Side-chain replacements in a nanobody against a PqqD family protein

The target, a PqqD family protein from Actinomycetaceae: MFSRKKNTGGVEGLKLSPSVSVIEGEQGTVLFDARRGEYYQVNELGLLIVRALAEGEDFASIVNRIVAAYEVTPQTATEDVTNFLLQVKDLGVVE

The starting nanobody: QVQLVESGGGLVQAGGSLRLSCAASGRTYIINAMGWFRQAQGKEREFVATILLGSGSTYYTNSVKGRFTISRDDATNTVYLQMNSLKPEDTAIYYCAAANLISIDQAGSEAEYLYWGQGTQVTVSS

In silico complex, binder last:
């Protein structure tokens, strides 16, 4: 069995940009980037990841939350968290 | 990794109504938008409507505003397209599509939709 020793580089240690706010209301939840003046839509997965980052959780802890919440394998959760973080890093939502 | 299955197409007289359904299965937690595109014979596929799954915000192409309504059932990962006041020019194959959009301004762009159903035929007769 091949053991994975480390996640992809570049997404571990990412934090929510200080310019980004989670705006939660009765009409739904969006991210607002005050620096760019941009609104972003996230689903429940994205919101879970973003809130965990805001609370200072590390990558491994976030993956464990996804495994528990959606009953997926750790490999699948790692891929999905990694893909989300890369996407929002490109947008400047995390850094 | 996401599968989309459309249903509800058929033949209807002009002025009539149909309701299309699209059920999503698989790794549905990675999608953030579900919508409908249509393609009439000999024409390019065009955007019809989409709903953002996080906020519930909806977007429509101009020619269907006021006649079509997109909605969702969160419990079943299903979206619906209620099509009222149908016209012969609404005749097309209707495709369900899904995306993991984060930027709201791309909701009508076909290129952002990664998962597609097989399509369901809607025919509106005079």
């Amino acid at each position: 069995m091949f053991s994975r020793k480390k996640n992809t580089g570049g997404v571990e240690g990412l934090k929510l940009s200080p310019s980004v706010s989670v705006i939660e209301g009765e009409q739904g939840t969006v991210l607002f980037d005050a620096r760019r003046g941009e609104y972003y839509q996230v689903n429940e997965l994205g919101l879970l990841i973003v809130r965990a980052l805001a609370e200072g959780e590390d990558f491994a802890s976030i993956v464990n939350r996804i495994v528990a919440a959606y009953e997926v394998t750790p490999q699948t959760a790692t891929e999905d968290v990694t893909n989300f973080l890369l996407q929002v890093k490109d947008l400047g939502v995390v850094e | 990794q996401v599968q989309l299955v459309e249903s509800g197409g058929g033949l209807v007289q002009a002025g009539g109504s149909l309701r299309l359904s699209c059920a999503a299965s698989g790794r549905t937690y990675i999608i953030n938008a579900m919508g409908w595109f249509r393609q009439a014979q000999g024409k390019e596929r065009e955007f019809v409507a989409t709903i953002l799954l996080g906020s519930g915000s909806t977007y429509y192409t101009n020619s269907v505003k006021g006649r079509f309504t997109i909605s969702r059932d969160d419990a079943t990962n299903t979206v619906y397209l209620q099509m009222n006041s149908l016209k012969p020019e609404d005749t097309a194959i209707y495709y369900c599509a899904a995306a993991n959009l984060i930027s709201i301004d791309q909701a009508g762009s076909e290129a952002e939709y990664l998962y597609w159903g097989q399509g369901t035929q809607v025919t509106v007769s005079s």

The site spans the target's strand residues V30 and E38 to Y40, loop residues E26 to G28, Q41 to N43 and V72, and helix residues E44, L45, Y70, T76, D80, Q87 and L91. Numbering is sequential along each chain, not by an antibody scheme. All structures and binding outcomes here are computed, not measured. Each round is built on and compared with the incumbent, the best design so far.

In the binder's CDR3, I104 rests against the target's Y39 and Q41, while L114 makes no lasting contact. Are I104->W and L114->D together likely to hurt the interaction? No, they are predicted to help, and the pair enters the incumbent. W104 only grazes the target's Q41, and D114 stays clear. The backbone hydrogen bonds around CDR1 rearrange, with the binder's Y29 gaining one to the target's L45 and I30 one to N43, while others are lost. The local contacts do not explain the gain, and neither replacement can be credited alone.

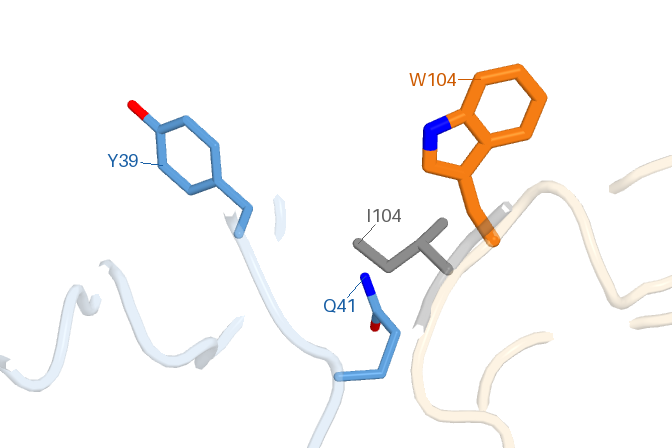
I104->W beside the target's Y39 and Q41, with the old side chain gray, the new one orange and target residues blue. In every panel, a dashed line is a polar contact in that particular model; the text goes by what most predictions agree on, which may be fewer bonds.

The binder's L101, in CDR3, just brushes the target's Q41. Does L101->S make a better, worse or equivalent binder? A far worse one, by prediction, so the incumbent stands. The nanobody adopts a different pose, with S101 faintly touching the target's Y40 and L91. Leucine's bulk may support the shape of the loop, despite its slight contact with the target.

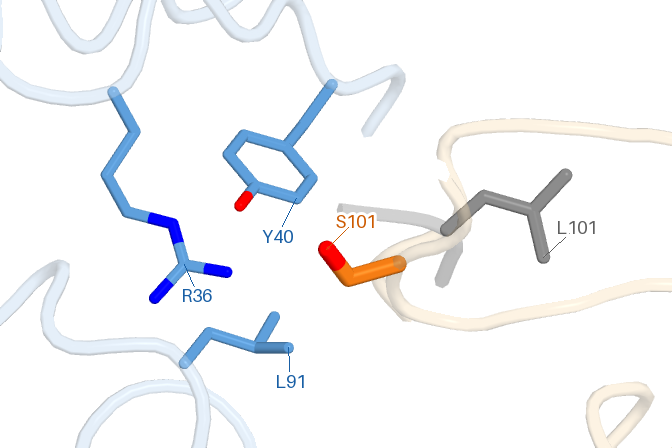
L101->S with the target's R36, Y40 and L91, the old binder laid onto the new pose.

In CDR1, the binder's N32 sits against the target's V42 and N43. Can N32->M be regarded as beneficial? No, it is modelled as detrimental and is dropped. Methionine adds contact with the target's Q41, but the pose shifts. Although the binder's G54 gains a backbone hydrogen bond to the target's T29, its N100 loses a bond to N43, and its I102 loses both Y40 and a backbone bond to Q41. The longer side chain probably pushes CDR3 out of position.

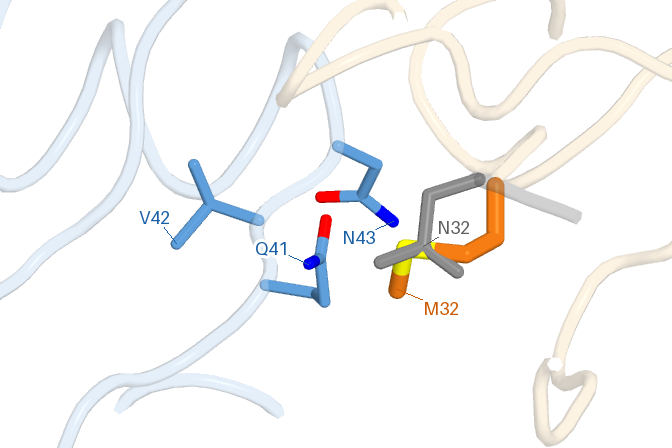
N32->M with the target's Q41, V42 and N43.

The binder's S103, in CDR3, lightly touches the target's Q41. If the S103->A variant were made, would it lose grip? Yes, its grip is expected to loosen, and serine stays. Alanine makes no consistent contact with the target. Removing the hydroxyl may cost a weak interaction without supplying anything in its place.

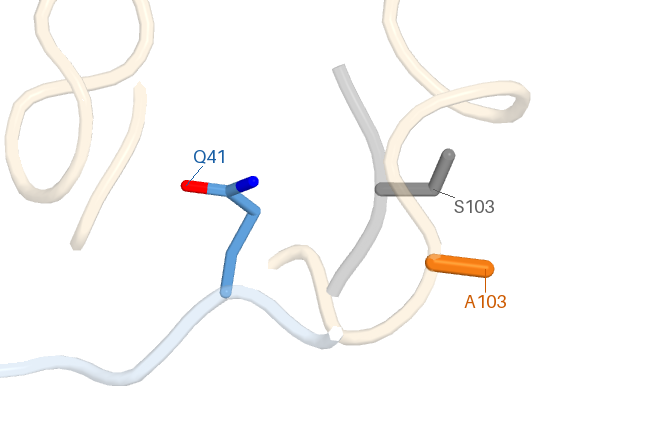
S103->A with the target's Q41.

The binder's N32 still lies on the target's V42 and N43. Would N32->H be a gain or a loss? A large predicted loss, and it is set aside. The complex has no reliable pose, so no new contacts can be read. As with methionine, the side chain may be too big for the space against this target loop.

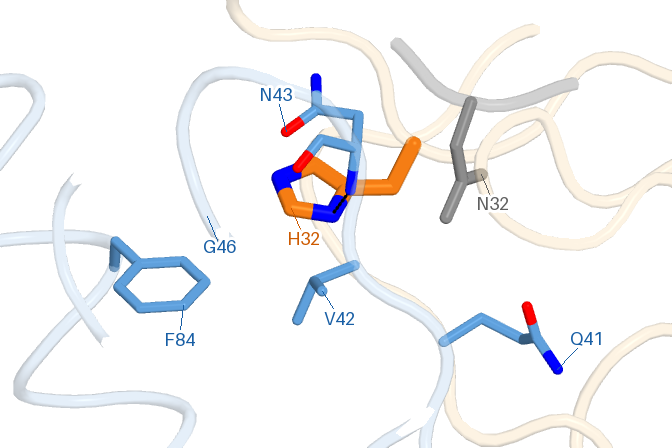
N32->H with the target's Q41, V42, N43, G46 and F84.

The binder's I30, in CDR1, hydrogen bonds through its backbone to the target's N43. Is I30->L likely to hurt the interaction? No, it should help according to the prediction, and L30 joins the incumbent. Leucine keeps that bond and also leans on the target's D80. Moving the branch one carbon away from the backbone may let a side chain of the same size fit more comfortably.

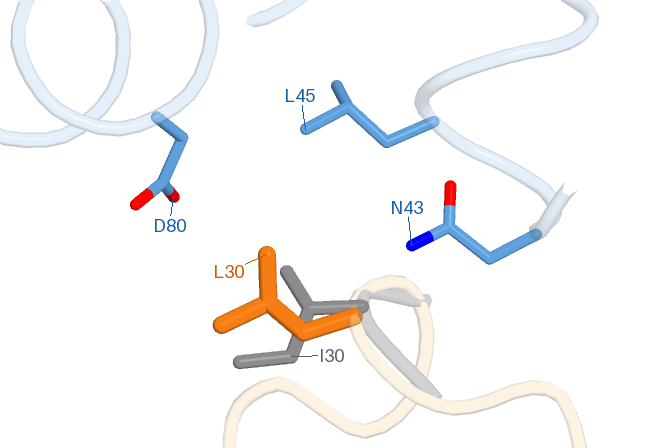
I30->L with the target's N43, L45 and D80.

The binder's S103 has only its glancing contact with the target's Q41. Is the S103->T variant better, worse or equivalent? It is computed to be far worse and is discarded. Threonine reaches the target's Y40, and the binder's L52 settles against Q41, so the contacts do not account for the loss. One possibility is that branching next to the backbone strains CDR3.

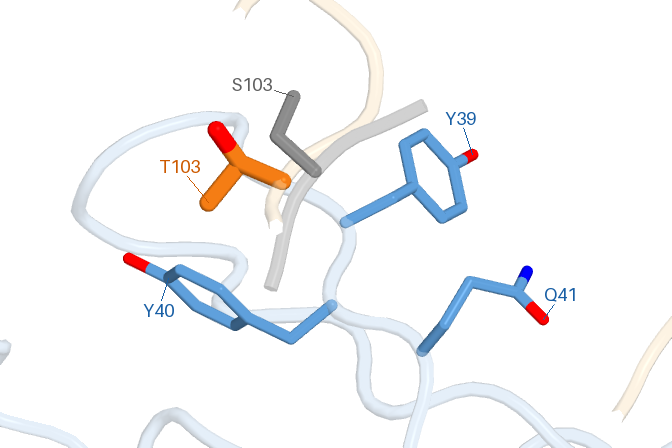
S103->T with the target's Y39, Y40 and Q41.

The binder's N32 touches the target's V42 and N43, while I102, in CDR3, lies against Y40 and L91 and pairs its backbone with that of Q41. Can N32->S with I102->Q be considered beneficial? No, the pair is predicted to be strongly detrimental, and the incumbent holds. S32 gains a hydrogen bond to the backbone of the target's Q41. Q102 keeps its backbone bond but leaves Y40 and L91, and the binder's N100 loses its bond to N43. A polar amide is probably a poor match for that hydrophobic patch, though either replacement could contribute.

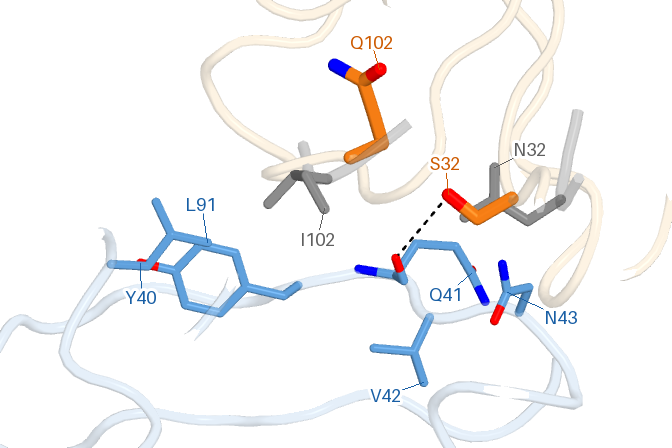
I102->Q and N32->S with the target's Y40, Q41, V42, N43 and L91.

The binder's L52, in CDR2, skims the target's Q41, close to where N32 meets V42 and N43. Would a variant with N32->W and L52->N lose grip? Yes, its modelled grip loosens greatly, and neither replacement is kept. No dependable pose emerges. Crowding by tryptophan would fit the earlier results with larger residues at position 32, but the share due to L52->N is unknown.

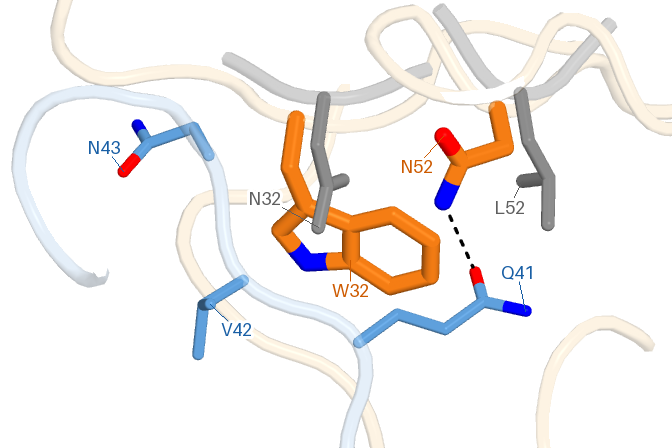
N32->W and L52->N with the target's Q41, V42 and N43.

In CDR1, the binder's Y29 nestles against the target's L45, Y70, V72 and D80, hydrogen bonding to D80 and to the backbone of L45. The binder's I31 only grazes the target's N43. Would Y29->H with I31->K be a gain or a loss? A heavy loss is predicted, so both are rejected. The binder cannot be placed with confidence. Histidine may fail to reproduce tyrosine's ring packing and the reach of its hydroxyl, although the added lysine could also be responsible.

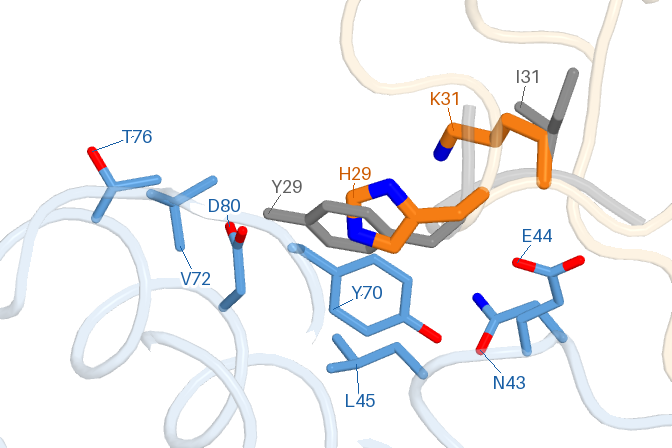
Y29->H and I31->K with the target's N43, E44, L45, Y70, V72, T76 and D80, the variant laid onto the earlier design's pose.

The binder's S55, in CDR2, rests on the target's Q27, and L101 brushes Q41. Are S55->I and L101->V together likely to hurt the interaction? Yes, they are expected to hurt it badly, and the incumbent is unchanged. I55 still touches the target's Q27, V101 gains a backbone hydrogen bond to Q41, and the binder's N32, L52 and W104 add packing. These contacts leave the loss unexplained. Shortening L101 may again disturb the loop, but its effect is not isolated here.

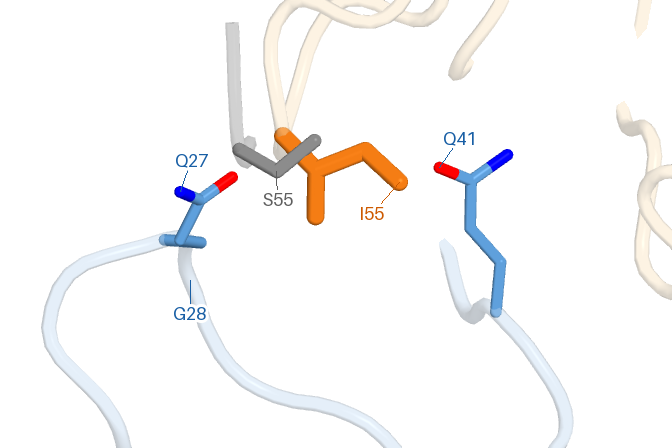
S55->I with the target's Q27, G28 and Q41.

The binder's N32 remains on the target's V42 and N43, and I102 on Y40 and L91, with its backbone bonded to Q41. Do N32->S and I102->V give a better, worse or equivalent binder? A much worse one in the model, and they are left out. S32 again bonds to the backbone of the target's Q41, and the binder's N100 again loses N43. V102 keeps its backbone bond but no longer reaches Y40 or L91, and new backbone bonds from the binder's Y29 and S55 do not compensate. Valine may be too short, but since both variants at position 102 also carry S32, serine could be the common cause.

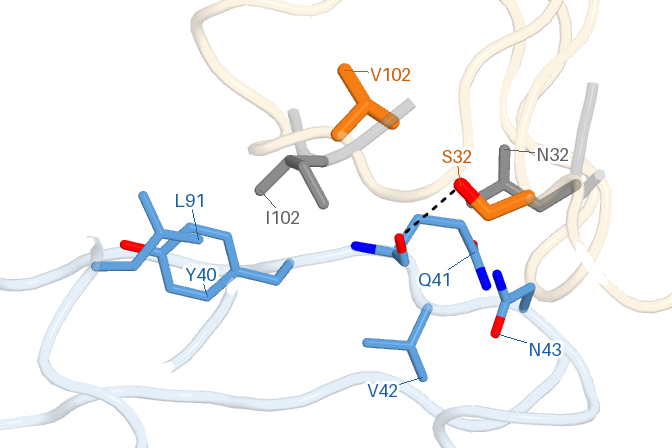
N32->S and I102->V with the target's Y40, Q41, V42, N43 and L91.

The binder's S103 still makes just a light contact with the target's Q41. Can S103->F be regarded as beneficial? Yes, it is predicted to be beneficial and becomes part of the incumbent. F103 lies against the target's Y40 and forms a backbone hydrogen bond to Q41. The binder's W104 now meets the target's V30 and Y39, and its R27 packs against D80, though N32 loses V42. Threonine also reached Y40, so contact alone is not enough. The benefit may come from a broad aromatic face with no branch beside the backbone.

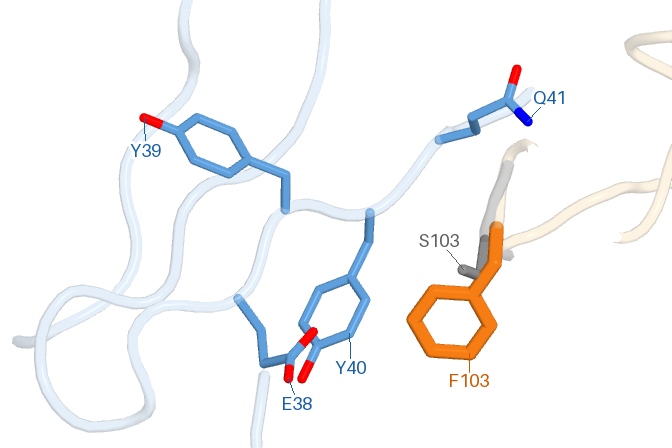
S103->F with the target's E38, Y39, Y40 and Q41.

In CDR1, the binder's R27 lies along the target's T76 and forms a salt bridge with D80. The binder's Y29 also hydrogen bonds to that aspartate while touching L45, Y70 and V72. Would a variant with R27->Y and Y29->F lose grip? Yes, its computed grip weakens sharply, and the incumbent stays. There is no trustworthy pose to inspect. The pair removes both the charge and the hydroxyl that engage the target's D80, a plausible cause that cannot be divided between the two.

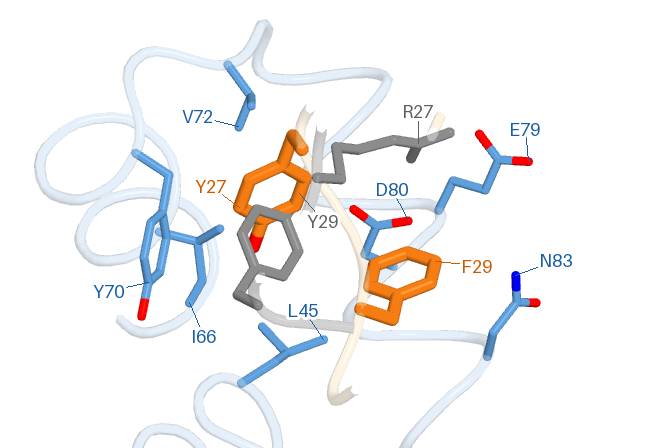
Y29->F and R27->Y with the target's L45, I66, Y70, V72, E79, D80 and N83, the variant laid onto the earlier design's pose.

The binder's N100, in CDR3, hydrogen bonds to the target's N43 and Q87. Would N100->R be a gain or a loss? A large loss by prediction, so asparagine is retained. Arginine gives up both bonds and merely skims the target's N43 and N83. The binder's R27 gains a salt bridge to the target's E79, but its Y29 loses the backbone bond to L45, S55 leaves Q27, and I102 leaves Y40. Arginine is probably too long for a spot where a short amide bridges polar neighbors.

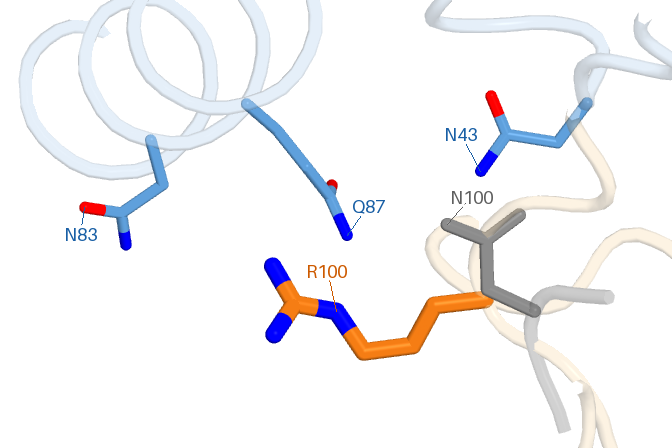
N100->R with the target's N43, N83 and Q87.

The binder's R27 rests on the target's T76 and pairs its charge with D80. Is R27->K likely to hurt the interaction? Yes, it is predicted to hurt it severely, and arginine stays. The modelled pose becomes unreliable. Positive charge alone seems insufficient, perhaps because arginine's flat guanidinium group offers reach and hydrogen-bonding geometry that lysine cannot match.

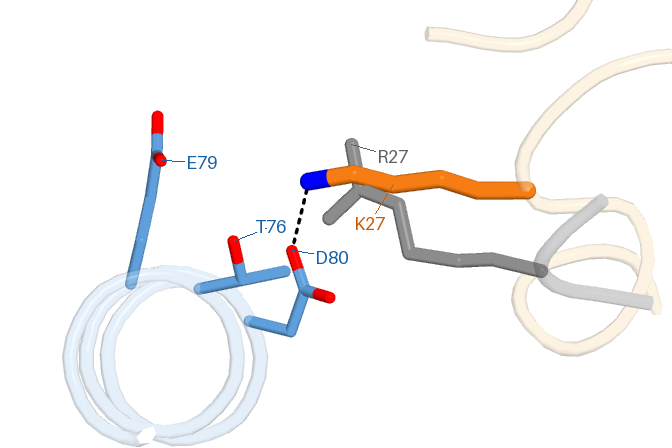
R27->K with the target's T76, E79 and D80.

The best design overall carries I30->L, S103->F, I104->W and L114->D. It is predicted to bind far better than the starting nanobody, with a confidently modelled interface.

Its sequence is: QVQLVESGGGLVQAGGSLRLSCAASGRTYLINAMGWFRQAQGKEREFVATILLGSGSTYYTNSVKGRFTISRDDATNTVYLQMNSLKPEDTAIYYCAAANLIFWDQAGSEAEYDYWGQGTQVTVSS

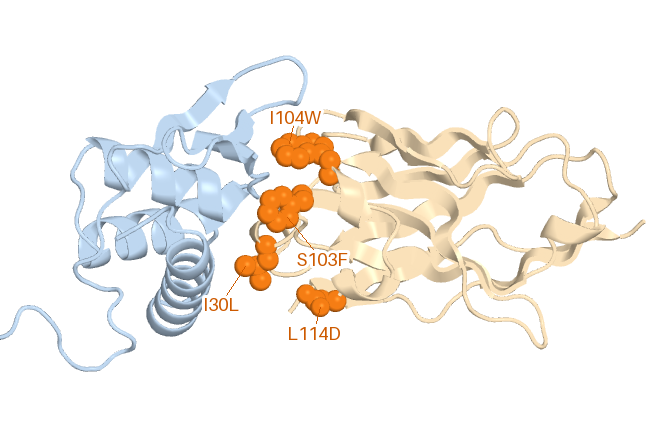
The whole final complex, with the target pale blue, the binder pale orange and the side chains that differ from the start as orange spheres.

The predictions favor a binder that holds the target's D80 from CDR1, with arginine at position 27 for the salt bridge and tyrosine at 29 for a hydrogen bond and packing against L45, Y70 and V72. Leucine is preferred at binder position 30, whose backbone bonds to the target's N43. Beside that same target residue, compact asparagines suit binder positions 32 and 100, the latter also bonding to Q87.

In CDR3, the predictions favor keeping L101 and presenting a hydrophobic surface, with I102 against the target's Y40 and L91, F103 against Y40, and the backbones of both bonded to Q41. The binder's W104 extends this surface over the target's V30 and Y39, though it was only tested together with D114.

They argue against lysine at binder position 27, larger residues at 32, arginine at 100, serine at 101, and alanine or threonine at 103. Replacing Y29 or I102, or putting serine at 32, also looks unfavorable, on evidence from paired replacements only. Added contacts are no guarantee of better predicted binding, and the favored designs preserve the hold on the target's D80, N43 and Y40 together.